# Nanobody design against archaeal ribonuclease P protein component 2

The target was ribonuclease P protein component 2 from Archaea.

Target sequence: MVKFKVKPTLKENWRYISFELLSETKISEKQIVSKILNSLLSFLGELGTSNANLWLIEYDSKTSSGIVRCSNKALTEVIASLAIITSIGGSPMTFRVLGVSGTIKKTKDKYLNRKRK

Starting nanobody, numbered sequentially along the chain: EVQLVESGGGLVQAGGSLRLFCAASGFTIGPRSMAWLRQAPGKRREWVAYINKYDLTIYADSVRDRFTISRDNAKNTVSLQMNSLKPEDTAIYFCAAVGSGGIPFFPGEENFAHWGQGTQVTVSS

Structure prediction before any mutation:
Amino acid sequence: MVKFKVKPTLKENWRYISFELLSETKISEKQIVSKILNSLLSFLGELGTSNANLWLIEYDSKTSSGIVRCSNKALTEVIASLAIITSIGGSPMTFRVLGVSGTIKKTKDKYLNRKRK
Amino acid sequence: EVQLVESGGGLVQAGGSLRLFCAASGFTIGPRSMAWLRQAPGKRREWVAYINKYDLTIYADSVRDRFTISRDNAKNTVSLQMNSLKPEDTAIYFCAAVGSGGIPFFPGEENFAHWGQGTQVTVSS
């Protein structure tokens, strides 16, 4: 039987980026997904955006905070793509990176659970 | 049991149109990102069109402005309207769904956990 499981050495090394939005208005998950995608495409192009393998892991509109996951090789580019966003839906805002880690648990424990108390 | 079943494929003349349908059972498509991919004979499978749970869509350059992905959460279906078909569009077309756990921003074949068996589209000149 040929095994089709991905070996550990072939698995992407993920980075989880916790963030908050600094904004006068609440910003919905739909707005975040749309704006981040457009920023990635504009800044990195289709190839760079595909290689970043970016996912929205969670977003809480009450605290305006969340987690995205990317390939470790794209970390700098992803952070830059967030940093250049200055408005969503016409409302001024900025992304503030709270921290970066290799697991969801570590990211939540260090950066989001304290924030969301 | 999770299933995706494609239909609507067939033979069509160049310049013609087809509409593909994908019916999901065993899960709801509403919270998921969905895609159509295709595989031509002797070539690797490539993504064609992508739609997330907010109806944001992305298309491969080769099909932009000719193909339209849409979904109907009430019927639990995804469709692909294919217009201005060309012989190079000849392929097996697959419907695919992202697994739970987040929203990928850009479609990659490795992101999809569930796949249909495919439907053949043949475009004759």

All structures and effects on binding described here were computed predictions, not measurements.

1. F105L/F106R, in the binder's CDR3, ranked far worse than the starting design. F105 had lain against target V33, I36, L37 and L54 to L56, and F106 against target L41, E46, T49 and S50. The candidate could not be placed reliably. Losing both rings from this largely hydrophobic surface was a plausible cause, though neither mutation was tested alone.

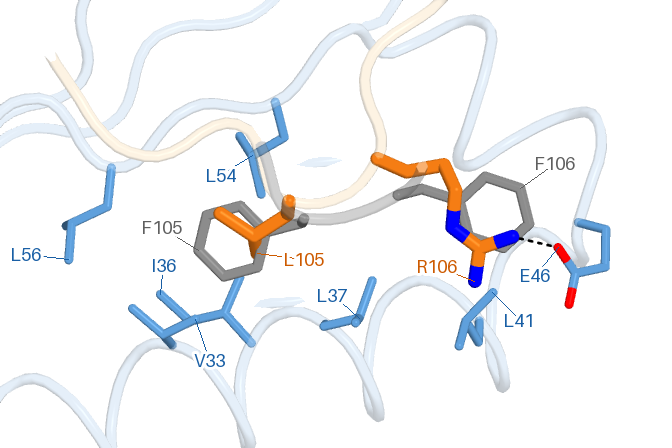
F105L/F106R near target V33, L37, L41 and E46, with old side chains in gray, new ones in orange and target residues in blue. Throughout, dashed lines are the polar contacts of just the one model drawn; a bond that most other predictions lack is treated as absent in the text.

2. G102P, in CDR3, came out behind the starting design in the prediction. Glycine had only grazed target W55 and L56, whereas proline rested on target W55 and I57. Binder W47 and I58 gained contacts, but binder V98 lost its contact with target W55. Proline's restricted backbone may have suited the loop poorly.

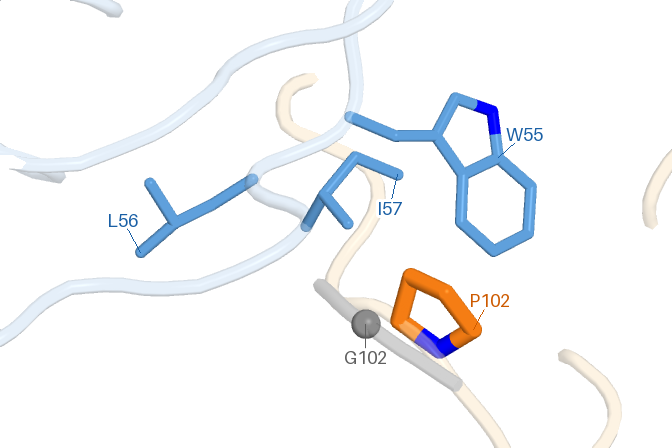
G102P beside target W55, L56 and I57.

3. F105W/F106L was predicted to be damaging. Tryptophan kept the old contacts, reached target L40 and V68, and hydrogen-bonded to the backbone of target V33. Leucine, however, no longer reached target L41 or E46, and binder K53 lost its salt bridge to target E29. These losses may have outweighed anything the larger ring offered.

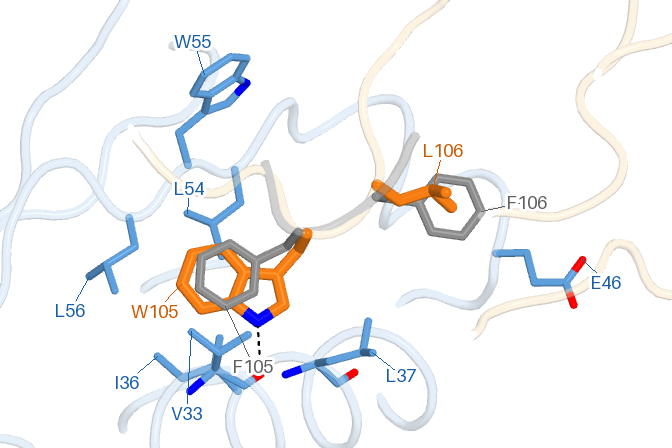
F105W/F106L with target V33, L37, E46 and W55.

4. Y54F, in CDR2, was predicted to be tolerated, and the starting design remained the running best. Removing the hydroxyl cost a hydrogen bond to target E29, but the ring still lay against target E29 and K30. That bond apparently contributed little.

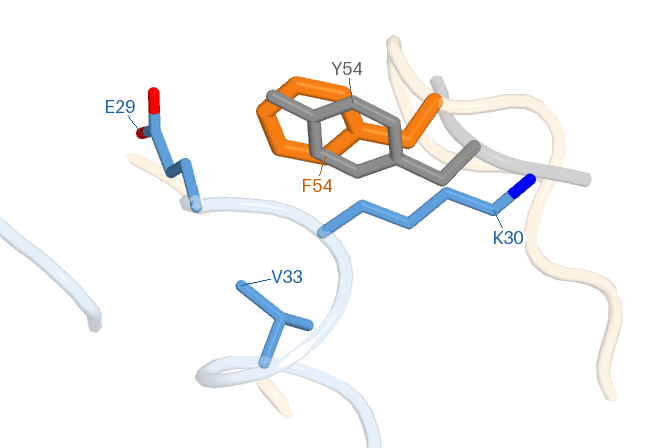
Y54F beside target E29, K30 and V33.

5. Y54H ranked better and became the running best. Like tyrosine, histidine hydrogen-bonded to target E29 and sat against E29 and K30, so the contacts did not explain the gain. A smaller, more polar ring may have suited this charged stretch of helix.

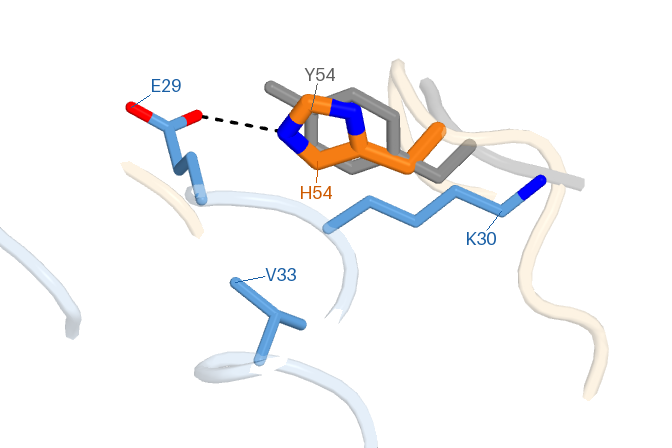
Y54H beside target E29, K30 and V33.

6. I103V/E110D, both in CDR3, fell far behind the running best in the prediction. Valine preserved the backbone hydrogen bond to target L56 but lost isoleucine's packing against target V33 and L56. Binder E110 had only brushed target S50 and N53, and aspartate made no lasting contact. Lost hydrophobic packing seemed the likelier cause, although the pair was not separated.

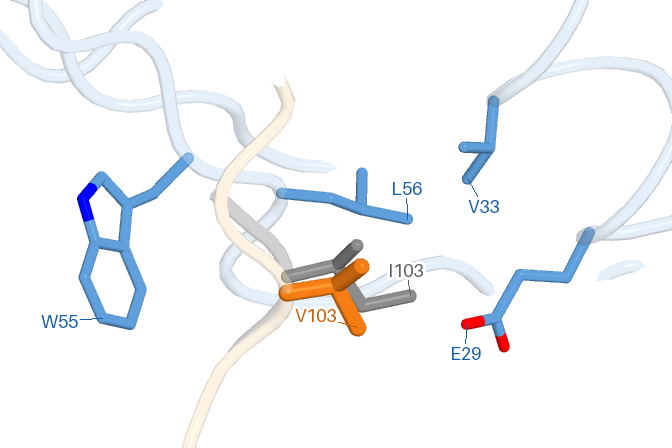
I103V among target E29, V33, W55 and L56.

7. H54M/N111F, spanning CDR2 and CDR3, ranked far worse. Methionine stayed against target E29 and K30 without the hydrogen bond, while phenylalanine replaced a hydrogen bond to target W55 with wider packing across target W14, N53 and W55. The binder shifted, and its K53 and F106 lost their respective contacts with target E29 and L41. The penalty may have reflected this broader disturbance.

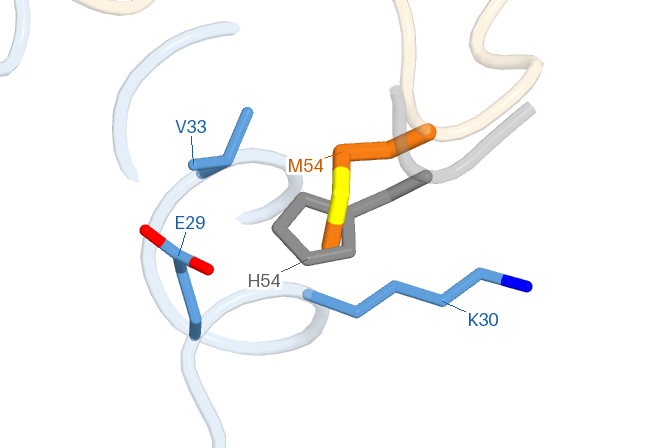
H54M beside target E29, K30 and V33.

8. G102A/F106Y came out far ahead in the prediction, and both CDR3 mutations were carried forward. Alanine settled against target W55 and I57, as proline had, but with less constraint on the backbone. Tyrosine retained the ring's contacts with target L41, E46, T49 and S50 and added a hydrogen bond to E46. Either addition, or both, could have accounted for the gain.

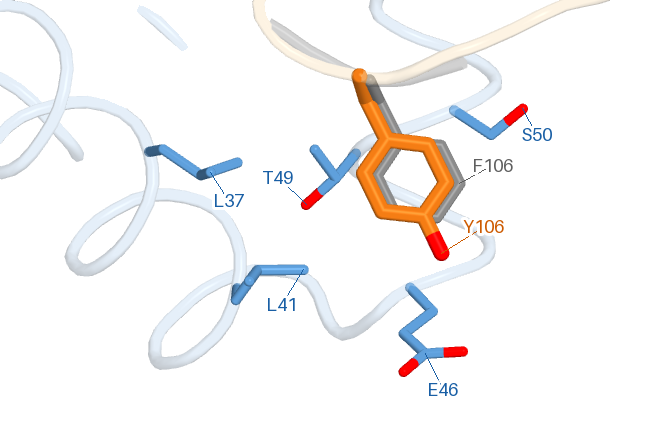
F106Y with target L37, L41, E46, T49 and S50.

9. I103Y/F105Y was predicted to be severely damaging. In the running best, these CDR3 residues covered the hydrophobic patch around target V33 and L56 and made backbone hydrogen bonds to target L56 and L54, respectively. The candidate had no dependable pose. Extra bulk at 103, or a hydroxyl buried at 105, may have been incompatible with that fit.

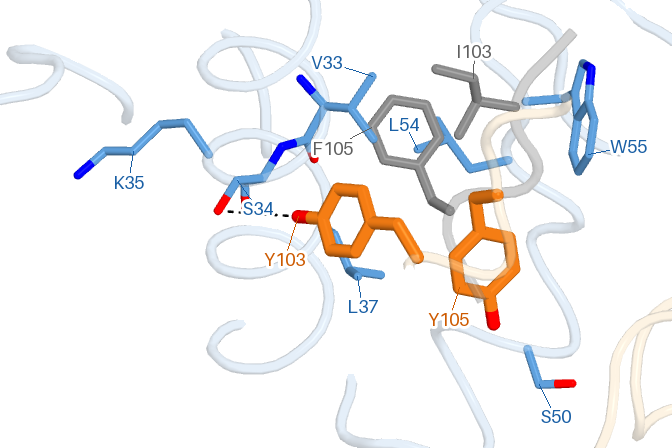
I103Y/F105Y near target V33, L37, L54 and W55.

10. N52W, in CDR2, ranked far worse. Asparagine had scarcely met target V33, whereas tryptophan pressed against target V33 and L37. Binder L56 lost its own contact with L37, and binder I103 gained one with target E29. The large ring may have crowded a helix face that its neighbors already covered.

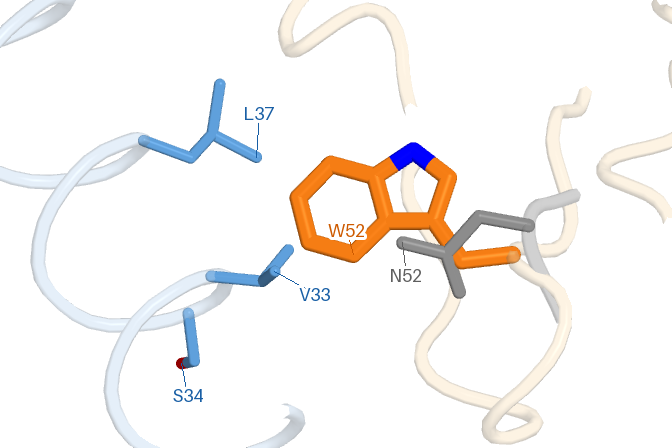
N52W beside target V33, S34 and L37.

11. L56I/G108K was predicted to be advantageous and became the running best. In CDR2, isoleucine touched target V33 and S34, where leucine had touched S34 and L37. In CDR3, lysine hydrogen-bonded to the backbone of target S50, where glycine had made no stable contact. Binder N111 gained a hydrogen bond to target N53, although binder E110 now lay near the similarly charged target E12. The added polar bonds may have helped, but neither mutation could be credited alone.

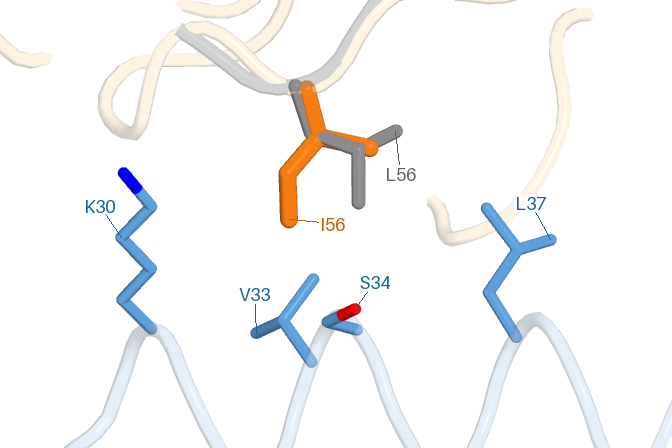
Binder L56I with target K30, V33, S34 and L37.

12. E110T ranked level with the running best and was not kept. Threonine removed the acidic pairing with target E12 but gave up a hydrogen bond to target N53, and binder K108 lost its bond to target S50. Relieved repulsion and lost bonds may have cancelled, or none of them mattered much.

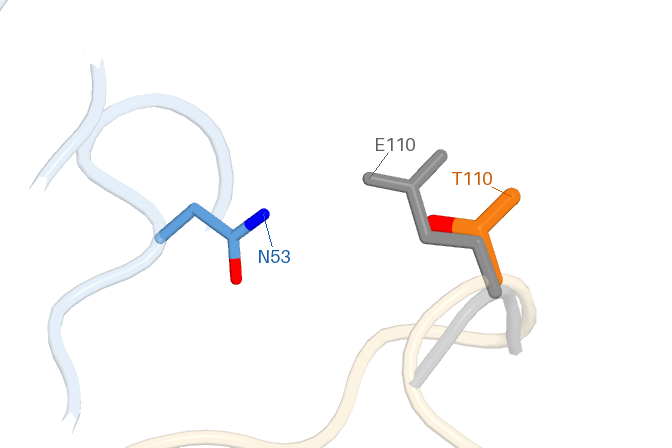
E110T near target N53.

13. K108N/N111Y made no appreciable difference to the prediction and was set aside. The shorter asparagine lost lysine's bond to target S50, and binder E110 no longer approached target E12. Tyrosine at 111 maintained both the hydrogen bond to target N53 and the packing on target W55, suggesting that there was room for a polar aromatic ring.

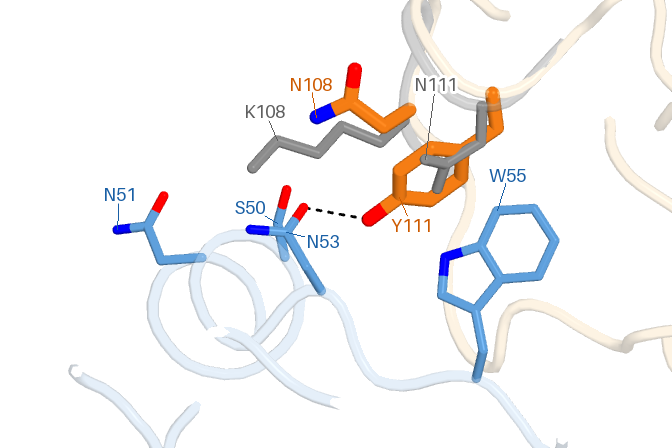
K108N/N111Y with target S50, N51, N53 and W55.

14. F105Q/K108L ranked far worse. No reliable pose emerged, so only the old contacts offered clues. Leucine's side chain could not reproduce lysine's bond to target S50, but candidates 12 and 13 had lost that bond without penalty. Suspicion therefore fell on polar glutamine, a poor substitute for a ring surrounded by target I36, L37, L40 and L54.

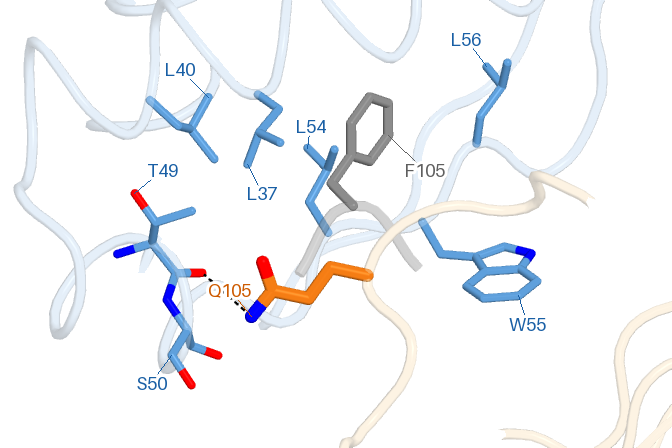
F105Q near target L37, L40, L54 and L56.

15. V98I, early in CDR3, was predicted to be tolerated but did not replace the running best. Both side chains leaned on target W55, and the extra carbon found no new partner.

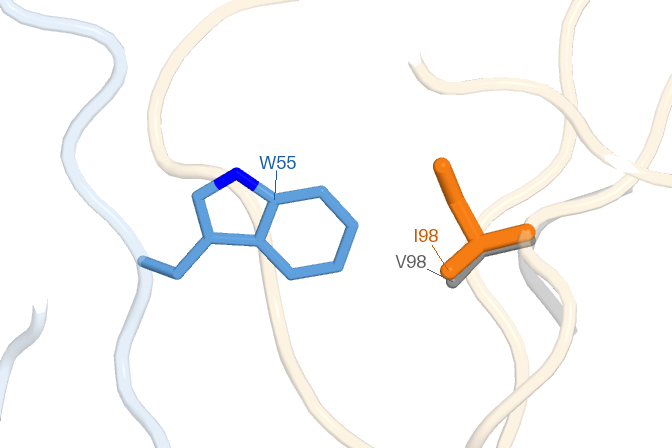
V98I beside target W55.

16. F105V/Y106T came out far behind in the prediction. Valine kept the backbone hydrogen bond to target L54, but its packing shrank to target L37 and L54. Threonine only skimmed the surface and lost the bond to target E46. These short, branched side chains probably could not fill the space the rings had occupied.

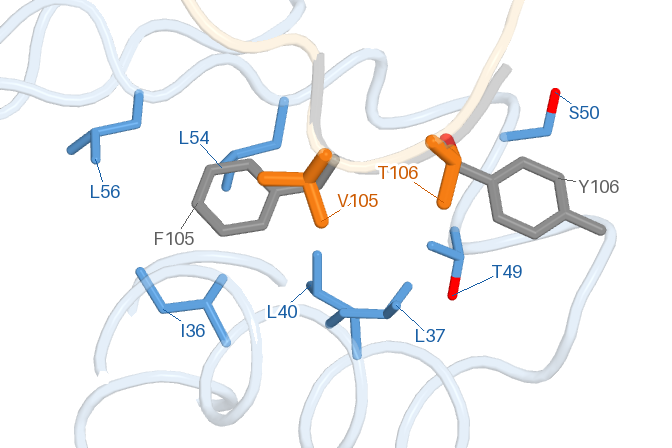
F105V/Y106T with target I36, L37, L40, T49, S50 and L54.

17. N111M ranked about the same as the running best and was not adopted. Methionine stayed against target W55 but dropped the hydrogen bond to target N53. Binder K108 bonded to N53 instead, and binder E110 was no longer close to target E12, which may have compensated.

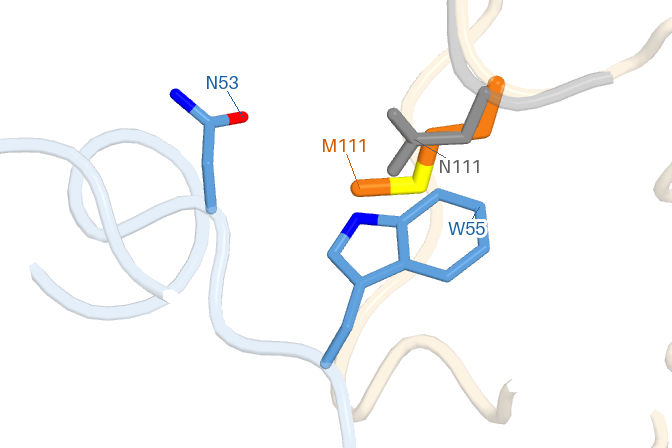
N111M beside target N53 and W55.

The best design overall was candidate 11, which carried Y54H/L56I/G102A/F106Y/G108K. It ranked far better than the starting design, and its interface was predicted with confidence.

Final sequence: EVQLVESGGGLVQAGGSLRLFCAASGFTIGPRSMAWLRQAPGKRREWVAYINKHDITIYADSVRDRFTISRDNAKNTVSLQMNSLKPEDTAIYFCAAVGSGAIPFYPKEENFAHWGQGTQVTVSS

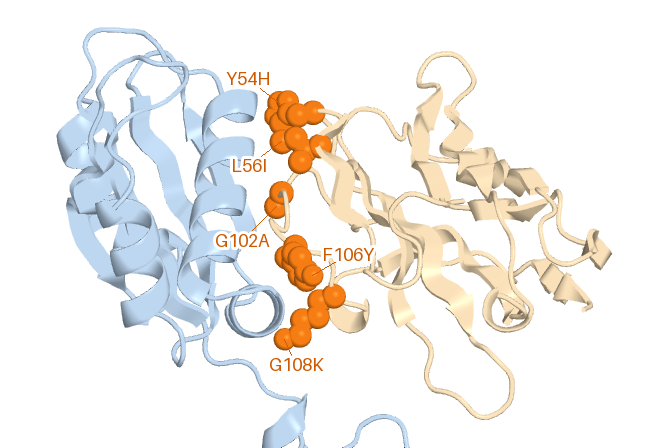
The whole final complex, with the target in pale blue, the binder in pale orange and side chains that differ from the start as orange spheres.

The predictions favored an interface centered on CDR3. Binder F105 occupied the hydrophobic site between the target's V33 to L40 helical stretch and its L54 to L56 segment, with binder I103 alongside, and both made backbone hydrogen bonds to that segment. Every candidate that replaced either residue ranked lower, though each also carried another mutation. The largest gain paired a small alanine at binder 102, facing target W55 and I57, with a tyrosine at 106 that could both pack and bond to target E46.

Around that core, the predictions favored histidine at binder 54, next to the salt bridge from binder K53 to target E29, and the combination of binder I56 and K108. Binder positions 98, 110 and 111 were more permissive, accepting isoleucine, threonine and methionine, respectively, without gain. The predictions argued against proline at 102, tryptophan at 52, and candidates with a smaller or more polar residue at 105. Added contacts were no guarantee of improvement, particularly when established ones were lost elsewhere.